# Designing a minibinder for a Lentisphaera protein domain

The binder covers a surface made mostly of β-strands, where hydrophobic side chains lie among charged and polar ones. This surface belongs to the organic solvent tolerance-like N-terminal domain-containing protein from Lentisphaera, possibly represented here by a single domain. All structures and binding effects below are computed predictions, with no experimental measurements behind them.

Target sequence: MRFSFLLIIFIFSAQAETQLKIKNARYSEVDETGFKKMDLIADEARLYGQDIKLANYTLNIYQKKGTPVVVKSPSCFYDQSTQKIKSTEKVNITFNEGKIDGVGYDVAVNQQNIRIRSQVKAVFKVSKEEKKK

Starting binder, 63 residues: MSEDEKRERIKAAVRELLERNGLRFRIEIDEEGDLVIHPPDPSQNWWNLSQRIVRIIREVLEE

The predicted pose of the binder on its target:
Amino acid sequence: MRFSFLLIIFIFSAQAETQLKIKNARYSEVDETGFKKMDLIADEARLYGQDIKLANYTLNIYQKKGTPVVVKSPSCFYDQSTQKIKSTEKVNITFNEGKIDGVGYDVAVNQQNIRIRSQVKAVFKVSKEEKKK
Amino acid sequence: MSEDEKRERIKAAVRELLERNGLRFRIEIDEEGDLVIHPPDPSQNWWNLSQRIVRIIREVLEE
């Protein structure tokens, strides 16, 4: 009985270990001209086949014209087959002209699509210097 | 044009943009003078919508 229980514990540990775990994960993509399209920084990445779970991540989305869009969240799943990010967690999206917060989201960087499922609040700066005149 | 007039023009222009797209979002100017949007139905592509709102703001401020 005890030996069988230890086997069960080892099997659970083995399944936990079948997922690859990367600490301080960093990833970048460049386009065909050498322009950096995005980078992704996470405290931890766990691989589940085609899915990657990211913990405490920052996604920087770079644009040839404009300032970066920065996405931050406690976690997401990245689906390698579709190249999309999805999460049920809170999200904070910042850009030079404002910010958007919400709960539950999908990001498709290549399709320029950010959808937020609930509790959305969007704030746009009107003028950070001129509004004080 | 005064800053309050600029903000009211921005609010009106953004409301027009949203209404043309069938969206009836609550739009406010907060204590800091920034535009705040509280959508009742958040199922929008915020990448595109935010860029259009930023363009409206920039255009009014450059008049």

The binder's second strand pairs with target Ala122 and Phe124. Its short third strand meets Gln112 to Ile114, and its second helix covers Ile100, Ile116 and Phe124. Throughout, Ile61 and residues numbered 63 or higher belong to the target, and the rest to the binder. Each design is made from and compared with the parent, the best design so far.

## Design 1: Asn45Thr and Trp46Tyr

Asn45 hydrogen-bonds to the target backbone at Gln112 and Ile114, while Trp46 rests against Ile100, Ile116, Val120 and Ala122. The predicted effect is strongly negative, and no reliable complex emerges. Shortening the polar side chain, shrinking the ring, or both may undo the fit.

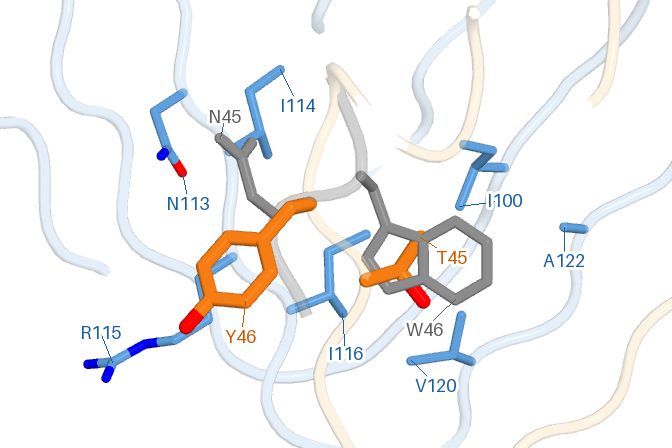
Asn45Thr and Trp46Tyr near Ile100, Ile114 and Ile116, with old side chains gray, new ones orange and target residues blue. Only one of the repeated predictions is pictured each time, with dashes for its possible hydrogen bonds; some don't hold up in repeat predictions, and the text doesn't count them.

## Design 2: Asp34Val

Asp34, in the second strand, touches Phe124 and Lys125 and hydrogen-bonds to the Val126 backbone. Valine has a large negative predicted effect, leaving the binder's placement uncertain. A branched, nonpolar side chain may be a poor match for this end of the strand.

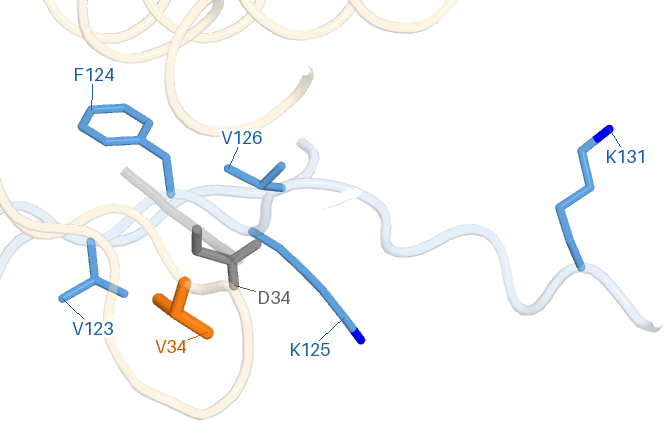
Asp34Val beside Phe124, Lys125 and Val126.

## Design 3: Ile37Asn

Ile37 pairs with Ala122 through its backbone and lies against Phe124. The predicted effect is sharply negative. Asn37 only grazes Val120, and Asp34 loses its contacts too. A polar amide probably cannot supply the hydrophobic packing that holds the strand in place.

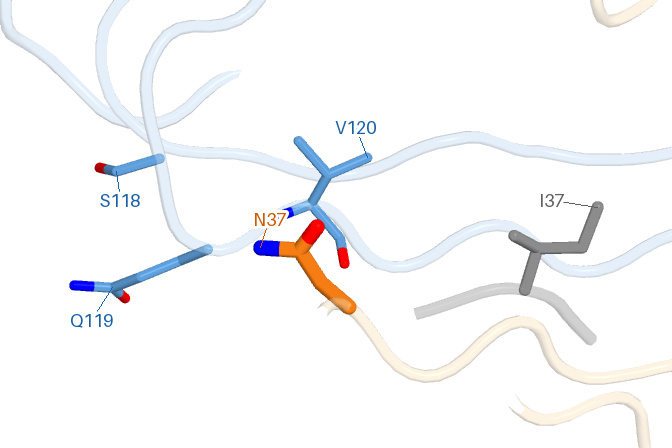
Ile37Asn near Ser118, Gln119 and Val120, with the old binder laid onto the new pose.

## Design 4: Leu35Phe and Asn45Gln

Leu35 contacts Phe124 through both backbone and side chain, and Asn45 bonds to the target backbone. Together the replacements have a strongly negative predicted effect, with no dependable binding arrangement. Both add bulk, and either might disturb the strand contacts.

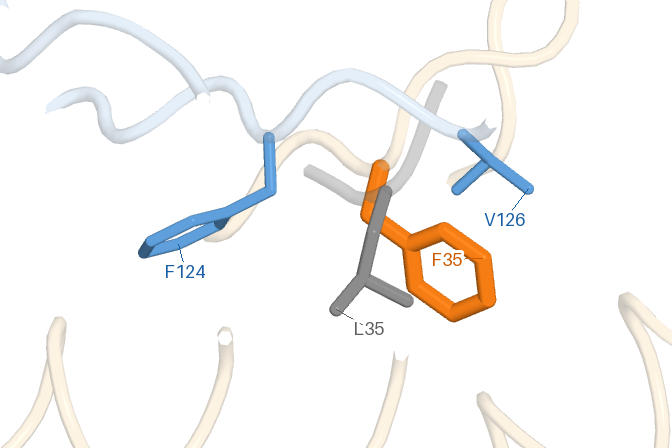
Leu35Phe with Phe124 and Val126.

## Design 5: Ser43Asp

Ser43, in the third strand, only brushes Arg115 and Ile116. The predicted effect is positive. Asp43 forms a salt bridge with Arg115, so the gain plausibly comes from giving that positive charge a partner. This design becomes the parent.

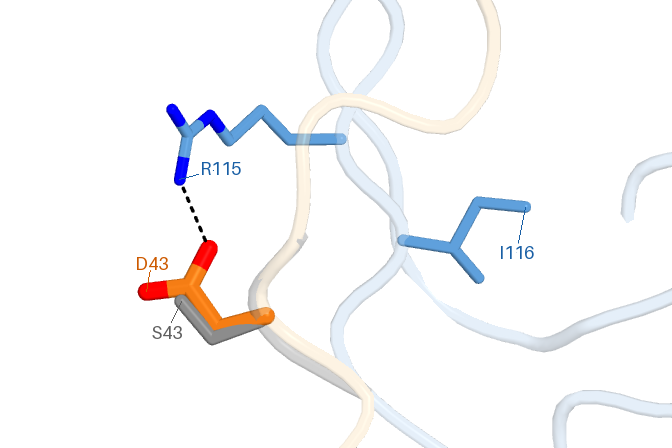
Ser43Asp beside Arg115 and Ile116.

## Design 6: Trp47Glu and Ser50Ala

In the second helix, Trp47 spans target Ile61, Gln63, Val69, Gln112 and Ile114, while Ser50 touches Phe124. The pair's predicted effect is heavily negative. Ala50 still meets Phe124, but Glu47 retains only Gln112, and Asn45 loses its bond to Ile114. Lost hydrophobic coverage is a likely cause, although neither replacement is tested alone.

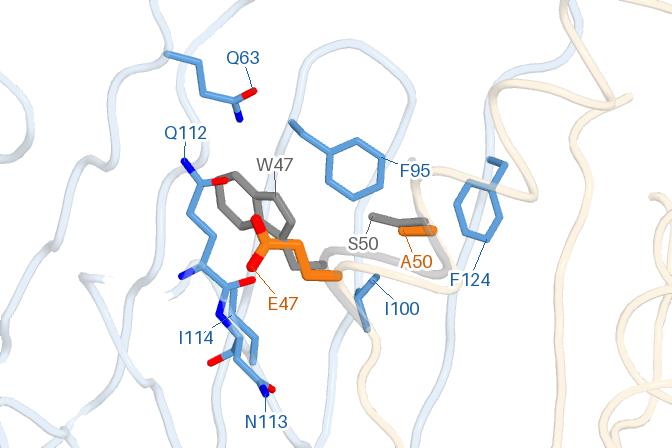
Trp47Glu and Ser50Ala among Gln63, Gln112, Ile114 and Phe124.

## Design 7: Gln44Ser

Gln44 makes only glancing contact with Ile114 and Arg115. Serine's predicted effect is negative. Its own contacts are similarly faint, but Trp47 gains Asn113 while losing Gln63 and Val69, suggesting that position 44 influences how the nearby helix sits.

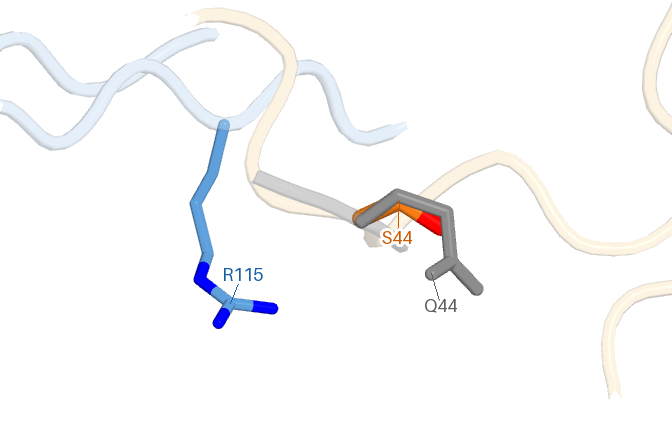
Gln44Ser next to Arg115.

## Design 8: Leu35Gln and Ile37Val

Both original side chains lean on Phe124. Here the predicted effect is large and negative. Backbone pairing survives and Val37 still reaches the ring, but Gln35 no longer packs against it. Pairing alone may be insufficient without hydrophobic support.

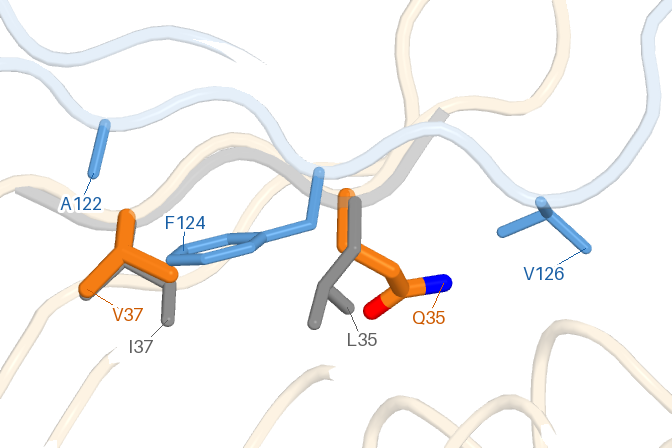
Leu35Gln and Ile37Val facing Ala122, Phe124 and Val126.

## Design 9: Asp34Arg and His38Leu

Asp34 contacts Phe124 through Val126, and His38 lies against Lys121. The combination has a positive predicted effect. Leu38 keeps the lysine contact, while Arg34 gives up the Val126 hydrogen bond, touches Val123 and approaches the like-charged Lys99. These contacts do not readily explain the gain, but they suggest that the hydrogen bond is dispensable. Both replacements enter the parent.

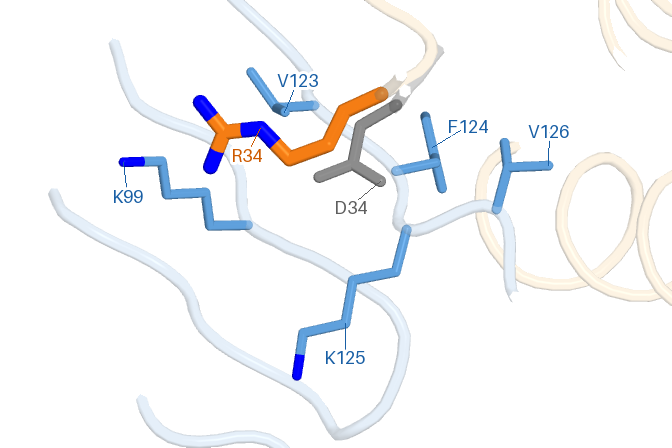
Asp34Arg near Lys99, Val123 and Lys125.

## Design 10: Gln44Ser

In the new parent, Gln44 still just skims Ile114 and Arg115. This time the predicted effect is strongly negative. Ser44 also brushes Ile116, and Asp43 gains a backbone hydrogen bond to Arg115, so the contacts leave the loss unexplained.

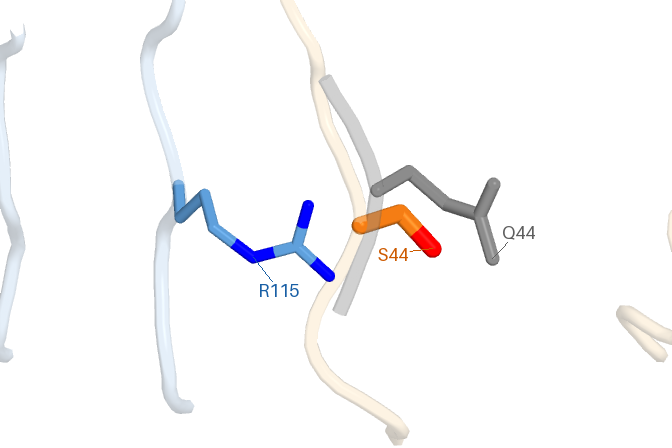
Gln44Ser with Arg115.

## Design 11: Asp43Ser and Ile57Pro

Asp43 holds the Arg115 salt bridge, and Ile57, in the second helix, touches Phe124 and Val126. A large negative effect is predicted, and the binder finds no convincing position. Serine removes the charge pair and proline tends to break helices, so both may contribute.

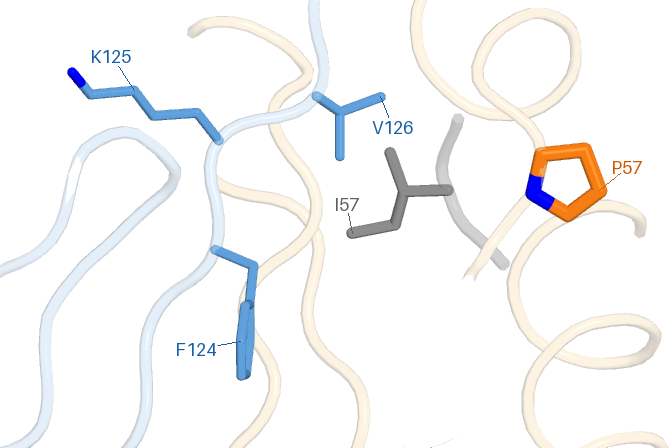
Ile57Pro near Phe124 and Val126, with the variant laid onto the earlier design's pose.

## Design 12: Glu3Leu and Ile37Val

Glu3, in the first helix, touches Lys128, while Ile37 meets Ala122 and Phe124. The predicted effect is roughly neutral, and the parent stays. Leu3 merely grazes Val126, and Val37 preserves both strand contacts. Valine thus seems tolerable, which casts suspicion on Gln35 in design 8.

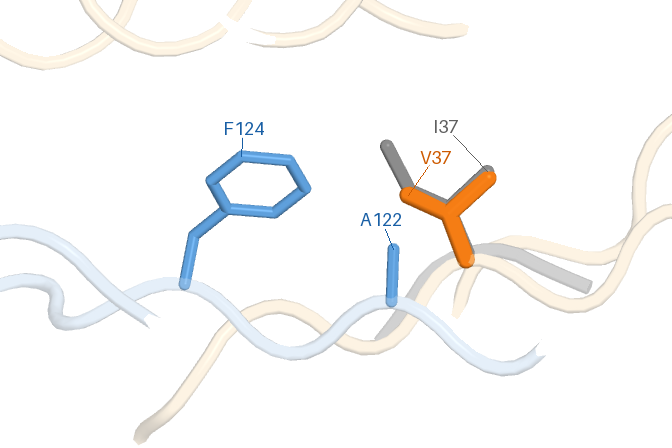
Ile37Val against Ala122 and Phe124.

## Design 13: Leu35Phe

Leu35 pairs with Phe124 and packs against it. On its own, phenylalanine has a strongly negative predicted effect. The backbone bond remains, but the side chain contacts Val126 instead. Like glutamine, it loses the Phe124 packing, suggesting that shape matters here as well as hydrophobicity.

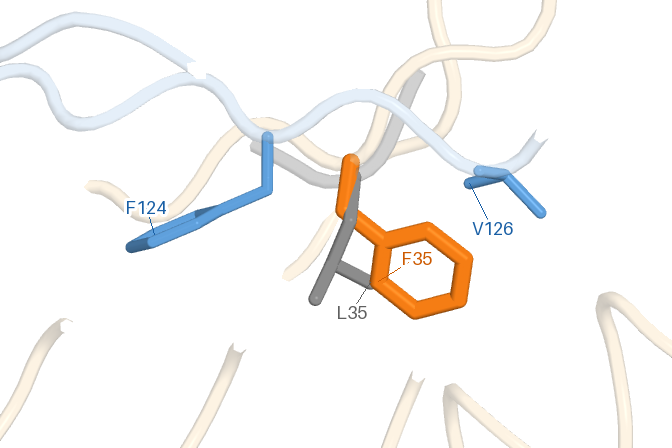
Leu35Phe beside Phe124 and Val126.

## Design 14: Ile37Met

Ile37 again starts out against Ala122 and Phe124. The predicted effect proves steeply negative. Met37 keeps both contacts, though Pro42 loses Val120. Isoleucine and valine branch next to the backbone and favor strands, a property that methionine and asparagine lack and that may matter here.

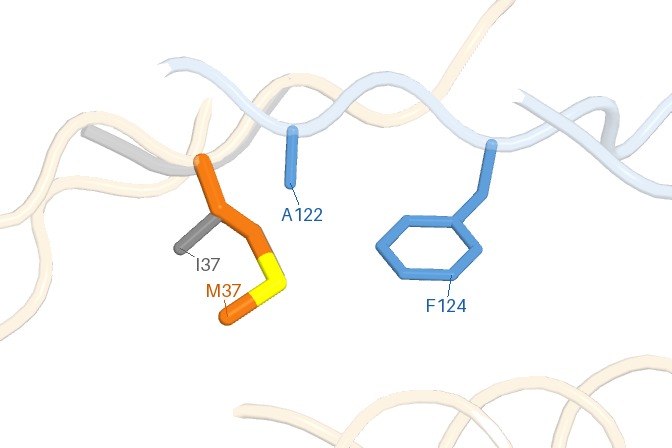
Ile37Met facing Ala122 and Phe124.

## Design 15: Pro42Tyr and Ile53Ala

Pro42, in a loop, rests on Arg117 and Val120, and helical Ile53 touches Phe124. Their replacement has a large negative predicted effect. Tyr42 scarcely reaches Ile116 and Arg117, Ala53 still contacts Phe124, and Gln51 loses its hydrogen bond to Gln63. An oversized loop residue or thinner helix packing could be responsible.

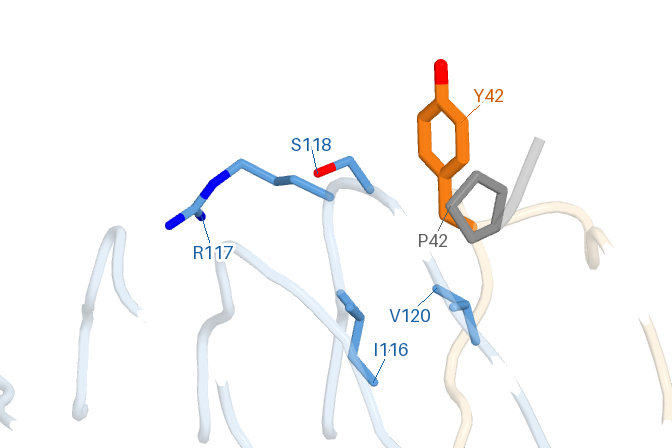
Pro42Tyr near Ile116, Arg117 and Val120.

## Design 16: Glu3Ser and Ile10Met

These first-helix residues touch Lys128 and Val126, respectively. The effect is predicted to be negative. Ser3 hardly reaches Lys128, and although Met10 retains Val126, Leu35 stops packing against Phe124. That indirect loss may account for the decline.

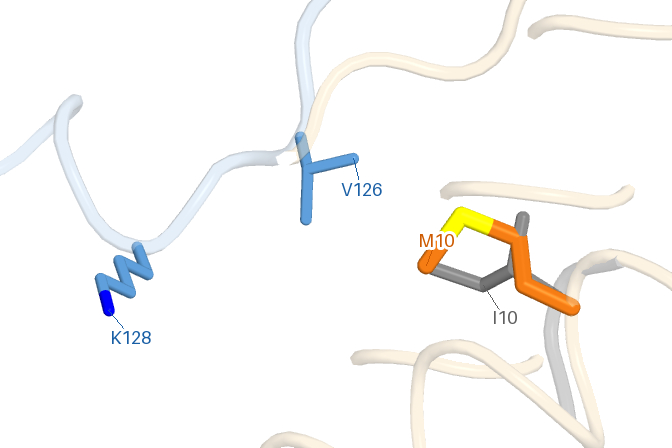
Ile10Met with Val126 and Lys128.

## Design 17: Leu38Phe and Asn45Asp

Leu38 lies against Lys121, and Asn45 bonds to the target backbone beside Asn113. A negative predicted effect follows. Phe38 keeps Lys121, while Asp45 trades the backbone bonds for a hydrogen bond to Asn113. Aspartate lacks asparagine's side-chain donor, which may matter, though the phenylalanine could also contribute.

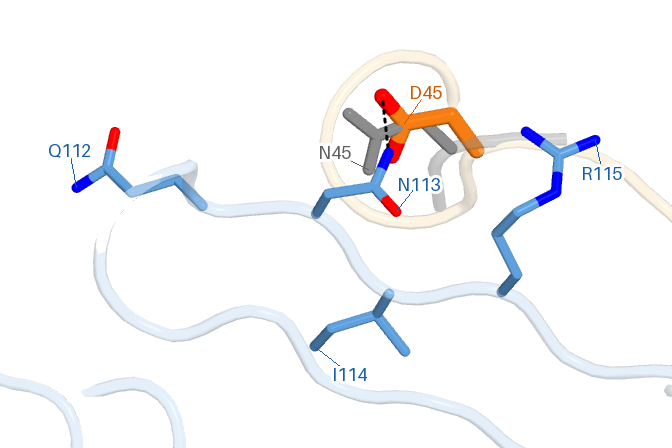
Asn45Asp alongside Gln112, Asn113 and Ile114.

## Design 18: Pro39Val and Pro42Ala

Pro39 ends the second strand against Val120, and Pro42 touches Arg117 and Val120. The predicted effect is positive. Val39 forms backbone hydrogen bonds with Gln119 and Val120, and Ala42 with Arg117. Pro40 and Asp43 add further backbone bonds, although Ile10, Asn45 and Trp46 each lose a contact. Proline has no backbone NH and restricts the chain, so removing the pair probably lets the pairing extend. Both replacements are kept.

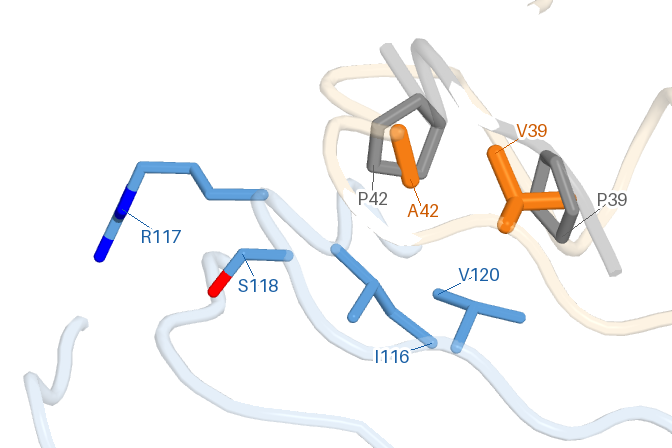
Pro39Val and Pro42Ala near Ile116, Arg117 and Val120.

## The resulting binder

Design 18 is the best overall, carrying Asp34Arg, His38Leu, Pro39Val, Pro42Ala and Ser43Asp. Its interface is modelled with confidence, and its predicted binding is far better than that of the starting design.

Final sequence: MSEDEKRERIKAAVRELLERNGLRFRIEIDEEGRLVILVPDADQNWWNLSQRIVRIIREVLEE

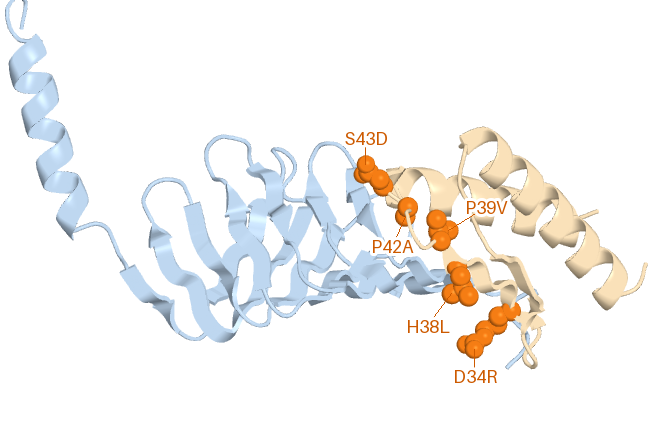
The final complex, with the target pale blue, the binder pale orange and side chains that differ from the start as orange spheres.

## What this target wants

The predictions favor extensive backbone pairing along target Ile114 to Phe124, supported by well-fitted hydrophobic side chains. Around Phe124, they favor leucine at binder position 35, isoleucine or perhaps valine at 37, and an intact helix bearing Ile53, Val54 and Ile57. Trp46 and Trp47 cover the hydrophobic patches around Ile100 and Ile114, though each is replaced only alongside another residue.

Among polar residues, the predictions favor aspartate at 43 opposite Arg115, glutamine at 44 and, less certainly, asparagine at 45. Arg34 with Leu38, and Val39 with Ala42, are supported as pairs.

The choices to avoid, on these predictions, are valine at 34, phenylalanine at 35, asparagine or methionine at 37 and serine at 44. Glutamine at 35, smaller replacements for the tryptophans and proline in the second helix also look unpromising.